Redesigning a minibinder against holo-[acyl-carrier-protein] synthase

The target was holo-[acyl-carrier-protein] synthase from Actinomycetota.

Target sequence: MNDGVGIDLMDVDRLAAALARRPGLRDRLFRRTEHTSEAGEPRAVRSLAARFCAKEAVTKALRLDAFRPLEIEVVGDGGPPSVRLHGAAAARARELDVSVVISLTHERRSAAAVAWAVRAPRVTA

Starting binder sequence: RVVRVGASEGPTRTVRIAAESPEEAAAAIAAAVIRFARRNREDRRNRVTTIRFELYYRRDGGERHIPVTFEMSLDDDDD

All structures and binding effects described here came from computation, not experiment.

Round 1. Methionine 72, a binder loop residue resting against the target's Ile7, was changed to tyrosine. Computed binding went up, and the replacement was kept. Tyr72 still met Ile7, and the binder's Ala30 gained contact with the target's Val114. The broad, rigid ring may have covered this hydrophobic patch better than flexible methionine.

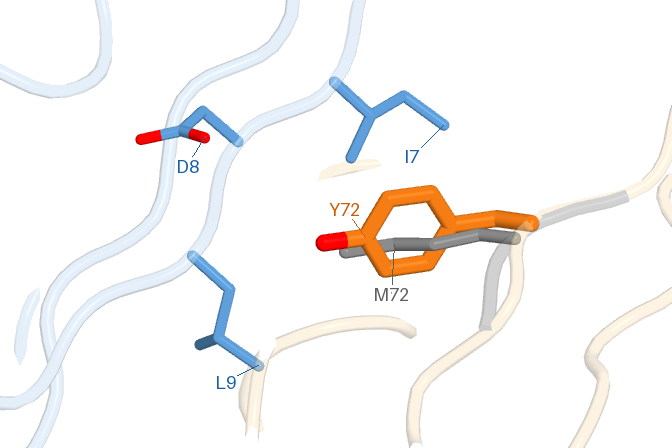
Methionine 72 (gray) to tyrosine (orange), with target residues Ile7, Asp8 and Leu9 (blue). In every panel, a dashed line is a polar contact in that particular model; the text counts only contacts that most of the models share.

Round 2. In the binder's first helix, alanine 30 went to asparagine and alanine 37 to arginine, while loop tyrosine 72 went to lysine. They had touched the target's Val114, Leu9 and Ile7, respectively. The modelled interface deteriorated sharply, and the set was dropped. No reliable binding arrangement emerged. Polar or charged groups facing hydrophobic side chains were a likely cause, though no single replacement could be blamed.

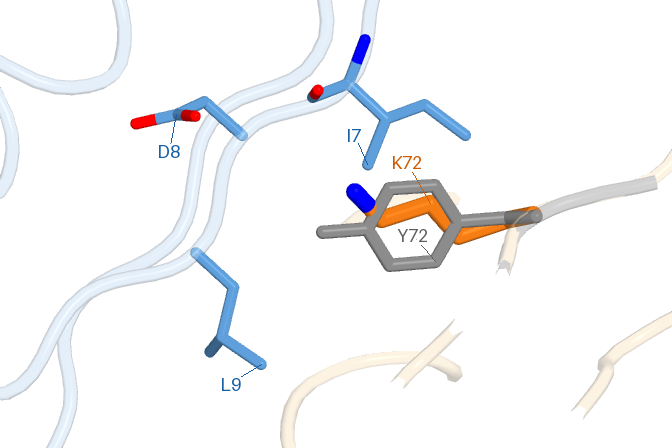
Tyrosine 72 to lysine, overlaid on the earlier pose near target Ile7, Asp8 and Leu9.

Round 3. The helix replacements were alanine 25 to tyrosine and arginine 41 to lysine, joined by loop leucine 74 to tyrosine. On the target, Ala25 had touched Trp116 and Leu74 had grazed Leu9; Arg41 had lain against Arg109, with a salt bridge to Glu107 and a hydrogen bond to Ser110. The combination was predicted to be neutral and was not kept. The tyrosines met Trp116 and Leu9, Lys41 held only Ser110, and the binder's Arg38 took over the salt bridge, perhaps compensating.

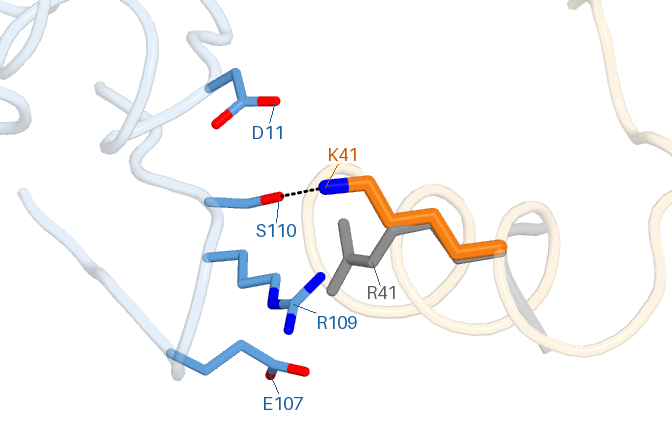
Arginine 41 to lysine, with target Asp11, Glu107, Arg109 and Ser110.

Round 4. Arginine 59, in the binder's third strand and brushing the target's Arg119, was changed to valine. Computed binding held level, so arginine stayed. Val59 made no lasting contact, suggesting that the original touch contributed little.

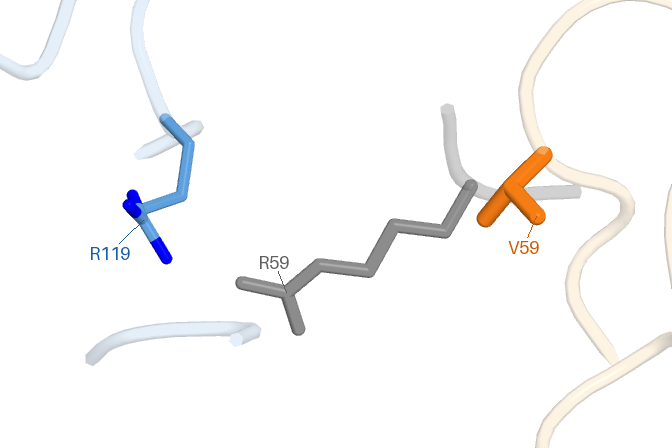
Arginine 59 to valine, beside target Arg119.

Round 5. The binder's last residue, aspartate 79, had no stable partner and was changed to glutamine. This was predicted to be neutral and was set aside. Gln79 formed a backbone hydrogen bond to the target's Arg14, probably worth little on a mobile tail, where water competes.

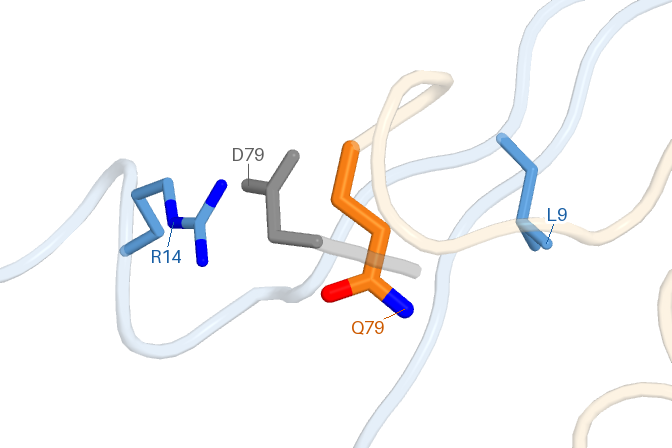
Aspartate 79 to glutamine near target Leu9 and Arg14, with the old binder overlaid on the new pose.

Round 6. Aspartate 60, in a binder loop without persistent target contacts, was changed to proline. The modelled interface neither improved nor deteriorated, and aspartate remained. Pro60 found no partner either, so any stiffening of the loop apparently mattered little.

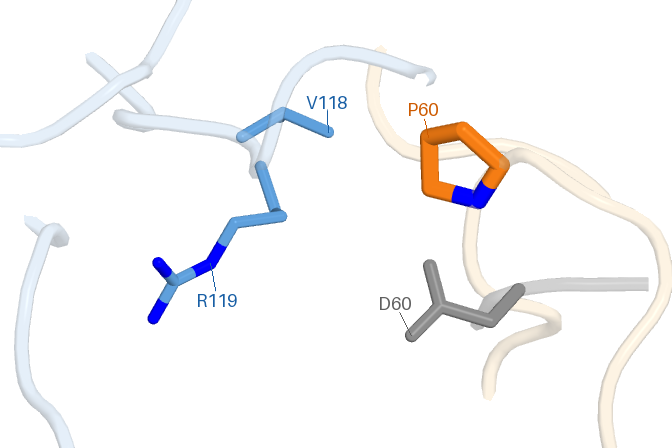
Aspartate 60 to proline near target Val118 and Arg119, with the old binder overlaid on the new pose.

Round 7. The replacement was alanine 31 to glutamate, at a helix position with no regular target contact. Computed binding barely moved, and it was not adopted. Glu31 hydrogen-bonded to the target's Thr105, while the binder's Ala30 lost its packing against target Val114. The two effects may have cancelled.

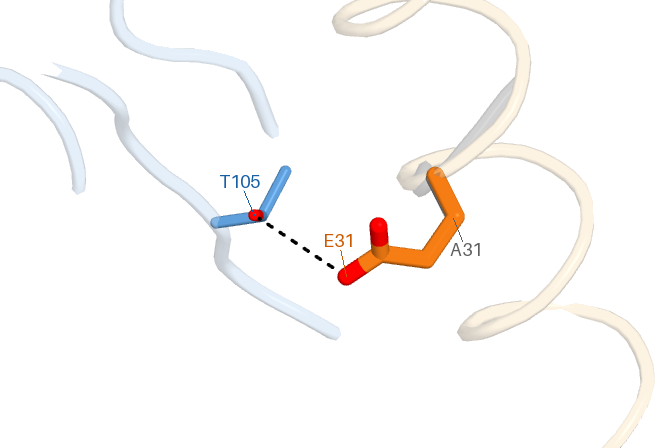
Alanine 31 to glutamate, beside target Thr105.

Round 8. Alanine 26 went to histidine and alanine 30 to tyrosine, both at helix positions facing the target's Val114. Strand arginine 59, skimming target Arg119, went to glutamate. The set was predicted to be strongly deleterious and was discarded. The binder could no longer be placed with confidence. Rings replacing methyl groups plausibly held the helix off the target's sheet, although the charge reversal may have contributed.

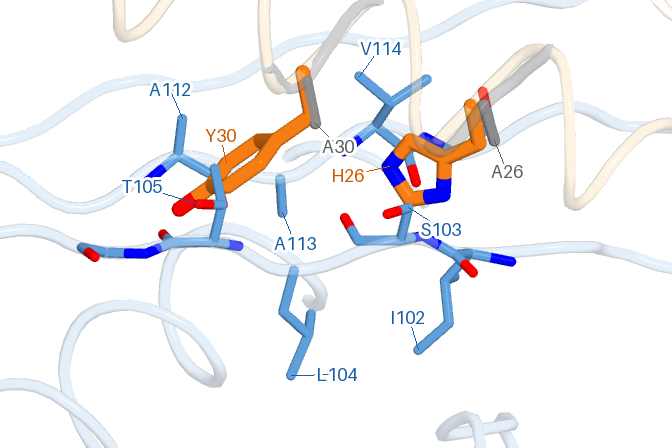
Alanine 26 to histidine and alanine 30 to tyrosine, overlaid on the earlier pose near target Ser103, Thr105, Ala112 and Val114.

Round 9. Proline 22, in the helix against the target's Val101, Trp116 and Val118, was changed to valine. In the tail, aspartate 78 went to asparagine and aspartate 79 to glutamine; neither had a steady partner. The modelled interface improved, making this the best design so far. Val22 kept the same neighbours, and the tail lightly touched target Leu9, Met10 and Arg14. Binder Arg59 gained a salt bridge to target Asp3, while binder Ala30 eased off Val114. Since Gln79 alone had been neutral, a better fit by valine or the further loss of tail charge may have helped.

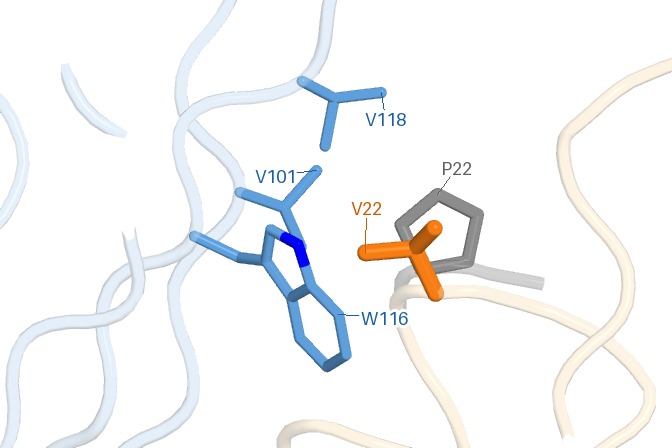
Proline 22 to valine, among target Val101, Trp116 and Val118.

Round 10. In the helix, alanine 25 went to aspartate and alanine 30 to glycine; loop tyrosine 72 went to alanine. On the target, Ala25 had met Trp116, Ala30 had skimmed Ser103, Thr105, Ala112 and Val114, and Tyr72 had covered Ile7. Computed binding went down steeply, and the variant was abandoned. The binder shifted: Asp25 had no stable contact, Ala72 moved to target Leu9, and Val22 left target Val101 and Val118. Charge beside tryptophan, a helix-loosening glycine and the lost ring could each have contributed.

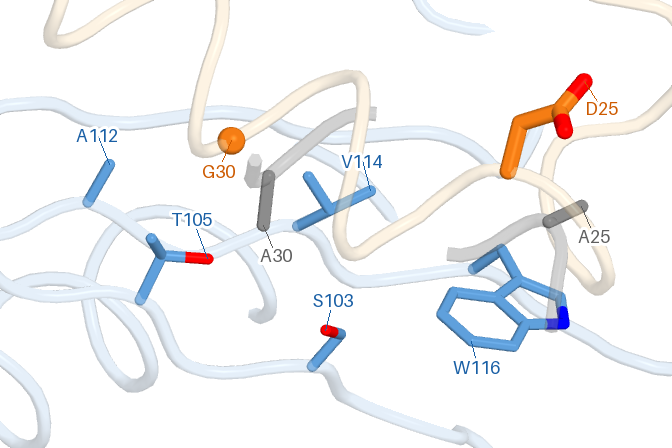
Alanine 30 to glycine and alanine 25 to aspartate, with target Thr105, Ala112, Val114 and Trp116.

Round 11. Arginine 13, in the second strand and without a target partner, was changed to valine. In the helix, isoleucine 29 went to valine and valine 33 to threonine. Ile29 had touched the target's Ile7, Val114 and Trp116, and Val33 its Leu9. The predicted effect was neutral, and none was retained. Val29 no longer reached Trp116, and Thr33 met Ile7 instead of Leu9. New packing by binder Ala30 and Ile34 may have offset the losses.

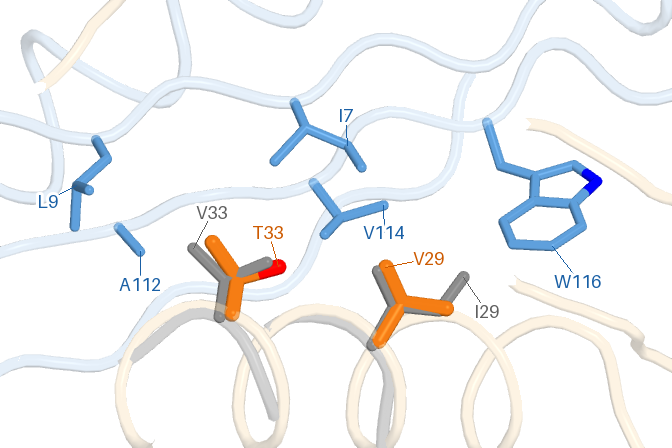
Isoleucine 29 to valine and valine 33 to threonine, with target Ile7, Leu9, Val114 and Trp116.

Round 12. Glutamate 23, a helix residue lying against the target's Val101, was shortened to aspartate. With computed binding essentially unchanged, glutamate stayed. Asp23 scarcely reached Val101, which suggested that this contact was minor.

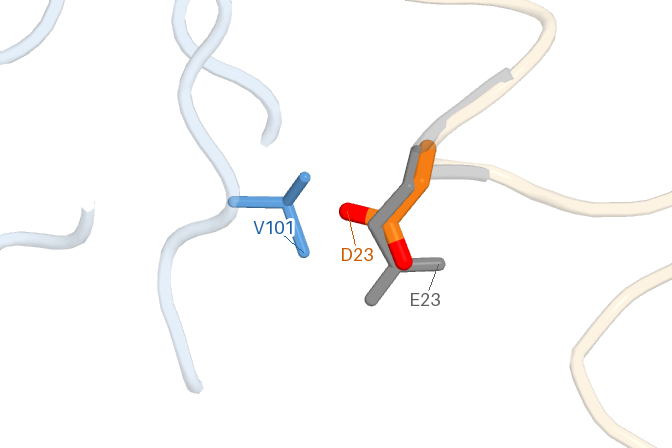
Glutamate 23 to aspartate, beside target Val101.

Round 13. Helix alanine 30 went to valine, strand tyrosine 57 to phenylalanine, and tail glutamine 79 to isoleucine. On the target, Ala30 had skimmed the sheet, Tyr57 had met Trp116, and Gln79 had brushed Leu9 and Met10. The set was predicted to be neutral and was left behind. Val30 pressed against target Ser103 to Thr105 and Ala112 to Val114, Phe57 touched target Met1 and Trp116, and Ile79 made a backbone hydrogen bond to target Arg14. Binder Arg59 lost its salt bridge, possibly cancelling those gains.

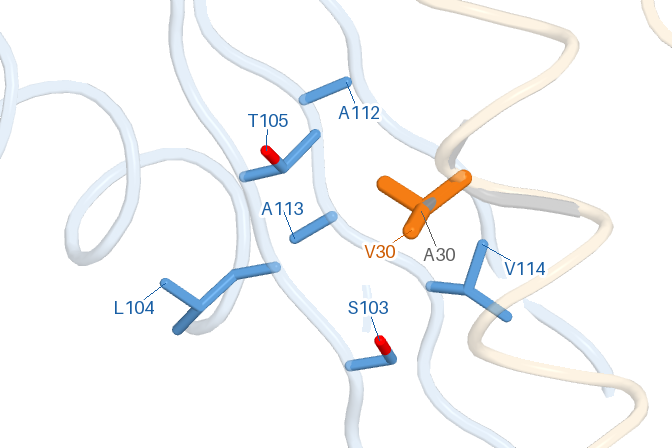
Alanine 30 to valine, with target Ser103, Thr105, Ala112 and Val114.

Round 14. In the helix, glutamate 23 went to arginine and valine 33 to glutamine; they had contacted the target's Val101 and Leu9, respectively. Tail asparagine 78, grazing target Leu9 and Arg14, went to leucine. The modelled interface deteriorated severely, and the set was rejected. No dependable pose remained to inspect. Because threonine had been tolerated at position 33, glutamine's longer polar side chain was a plausible culprit, but its effect was not isolated.

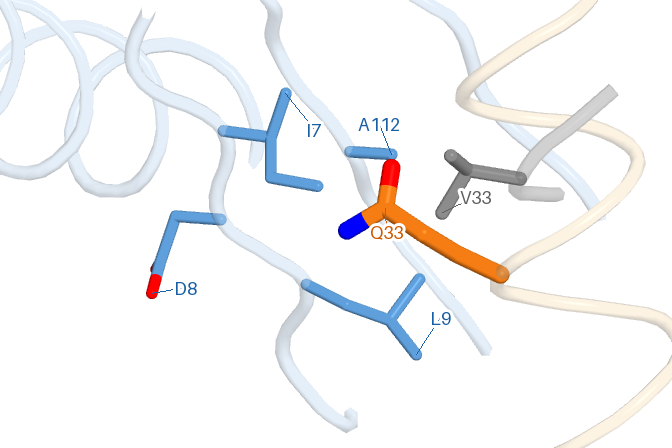
Valine 33 to glutamine, with target Ile7, Asp8, Leu9 and Ala112.

Round 15. In the binder, loop alanine 7 went to serine, third-strand leucine 55 to valine, and fourth-strand proline 67 to glutamate. Only Leu55 had a steady partner, the target's Trp116. The combination was predicted to be beneficial and became the best design so far. Val55 only brushed Trp116, and the other two made no lasting contact. Elsewhere, binder Phe53 and Ile66 gained packing against target Ile7 and Trp116, respectively, and Arg59 hydrogen-bonded to the target's Arg119 backbone. Binder Phe70 left target Val5, and Tyr72 left Ile7. Proline disrupts strand hydrogen bonding, so its removal perhaps let the sheet settle differently; the new residues' own contacts did not explain the gain.

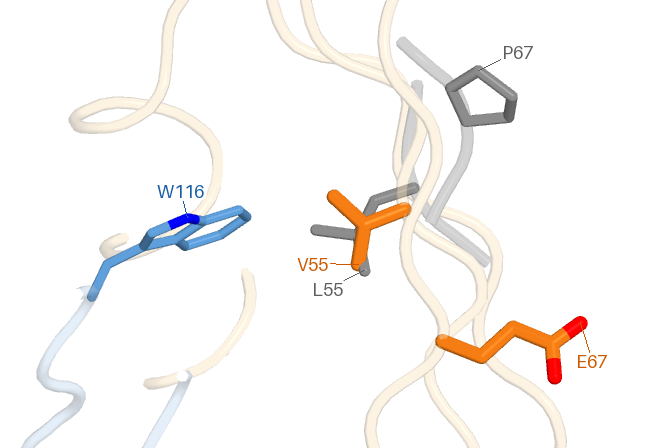
Leucine 55 to valine and proline 67 to glutamate, with target Trp116.

Round 16. Helix alanine 31 went to glutamate, while in the fourth strand glycine 62 went to glutamate and isoleucine 66 to arginine. Ala31 had grazed the target's Thr105, Ile66 had met its Trp116, and Gly62 had no partner. Computed binding stayed about level, and the set was not kept. Arg66 touched target Val5 and Trp116 and hydrogen-bonded to the Asp3 backbone, while the glutamates added no contacts. Contacts lost by binder Phe53 and Asp75 may have balanced this.

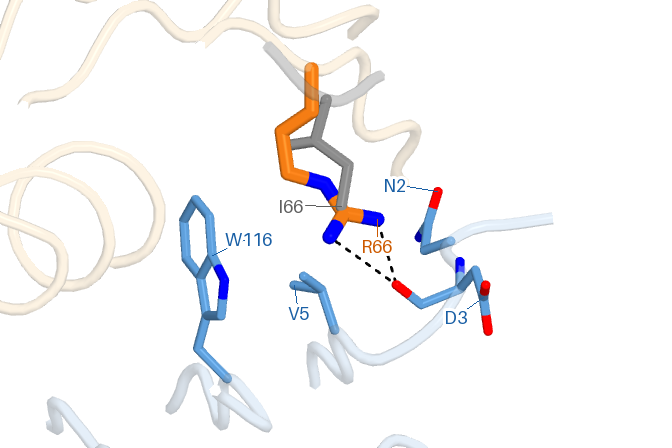
Isoleucine 66 to arginine, with target Asn2, Asp3, Val5 and Trp116.

The best design overall came from round 15 and also carried the replacements from rounds 1 and 9. Its interface was confidently modelled, and its predicted binding was far better than the starting design's.

Final binder sequence: RVVRVGSSEGPTRTVRIAAESVEEAAAAIAAAVIRFARRNREDRRNRVTTIRFEVYYRRDGGERHIEVTFEYSLDDDNQ

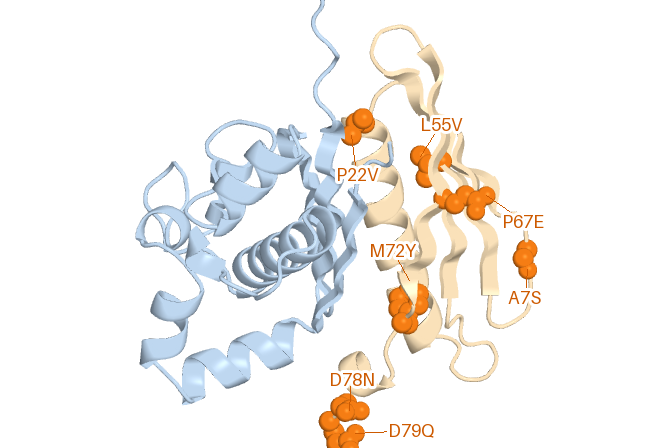
The final complex, with the target pale blue, the binder pale orange and side chains differing from the start as orange spheres.

The predictions favored a hydrophobic helix face against the target's sheet: binder Val22 at target Val101, Trp116 and Val118, with aliphatic side chains at binder positions 29, 33 and 34. Alanine suited positions 25, 26, 30 and 37, although tyrosine at 25 and valine at 30 were tolerated. Alongside, binder Phe53, Val68, Phe70 and Tyr72 covered the target's Val5, Ile7 and Leu9, while Tyr57 and Ile66 met its Trp116. At the edges, binder Arg41, Arg59 and Asp75 supplied polar contacts, but an extra hydrogen bond alone brought no predicted gain.

The predictions disfavored combinations that put rings at binder positions 26 and 30, stripped side chains from 30 and 72, or placed charges or amides at 25, 30, 33, 37 or 72. Those replacements came in groups, so the broad preference was the safer lesson: a close-fitting nonpolar centre, with charge kept to the rim.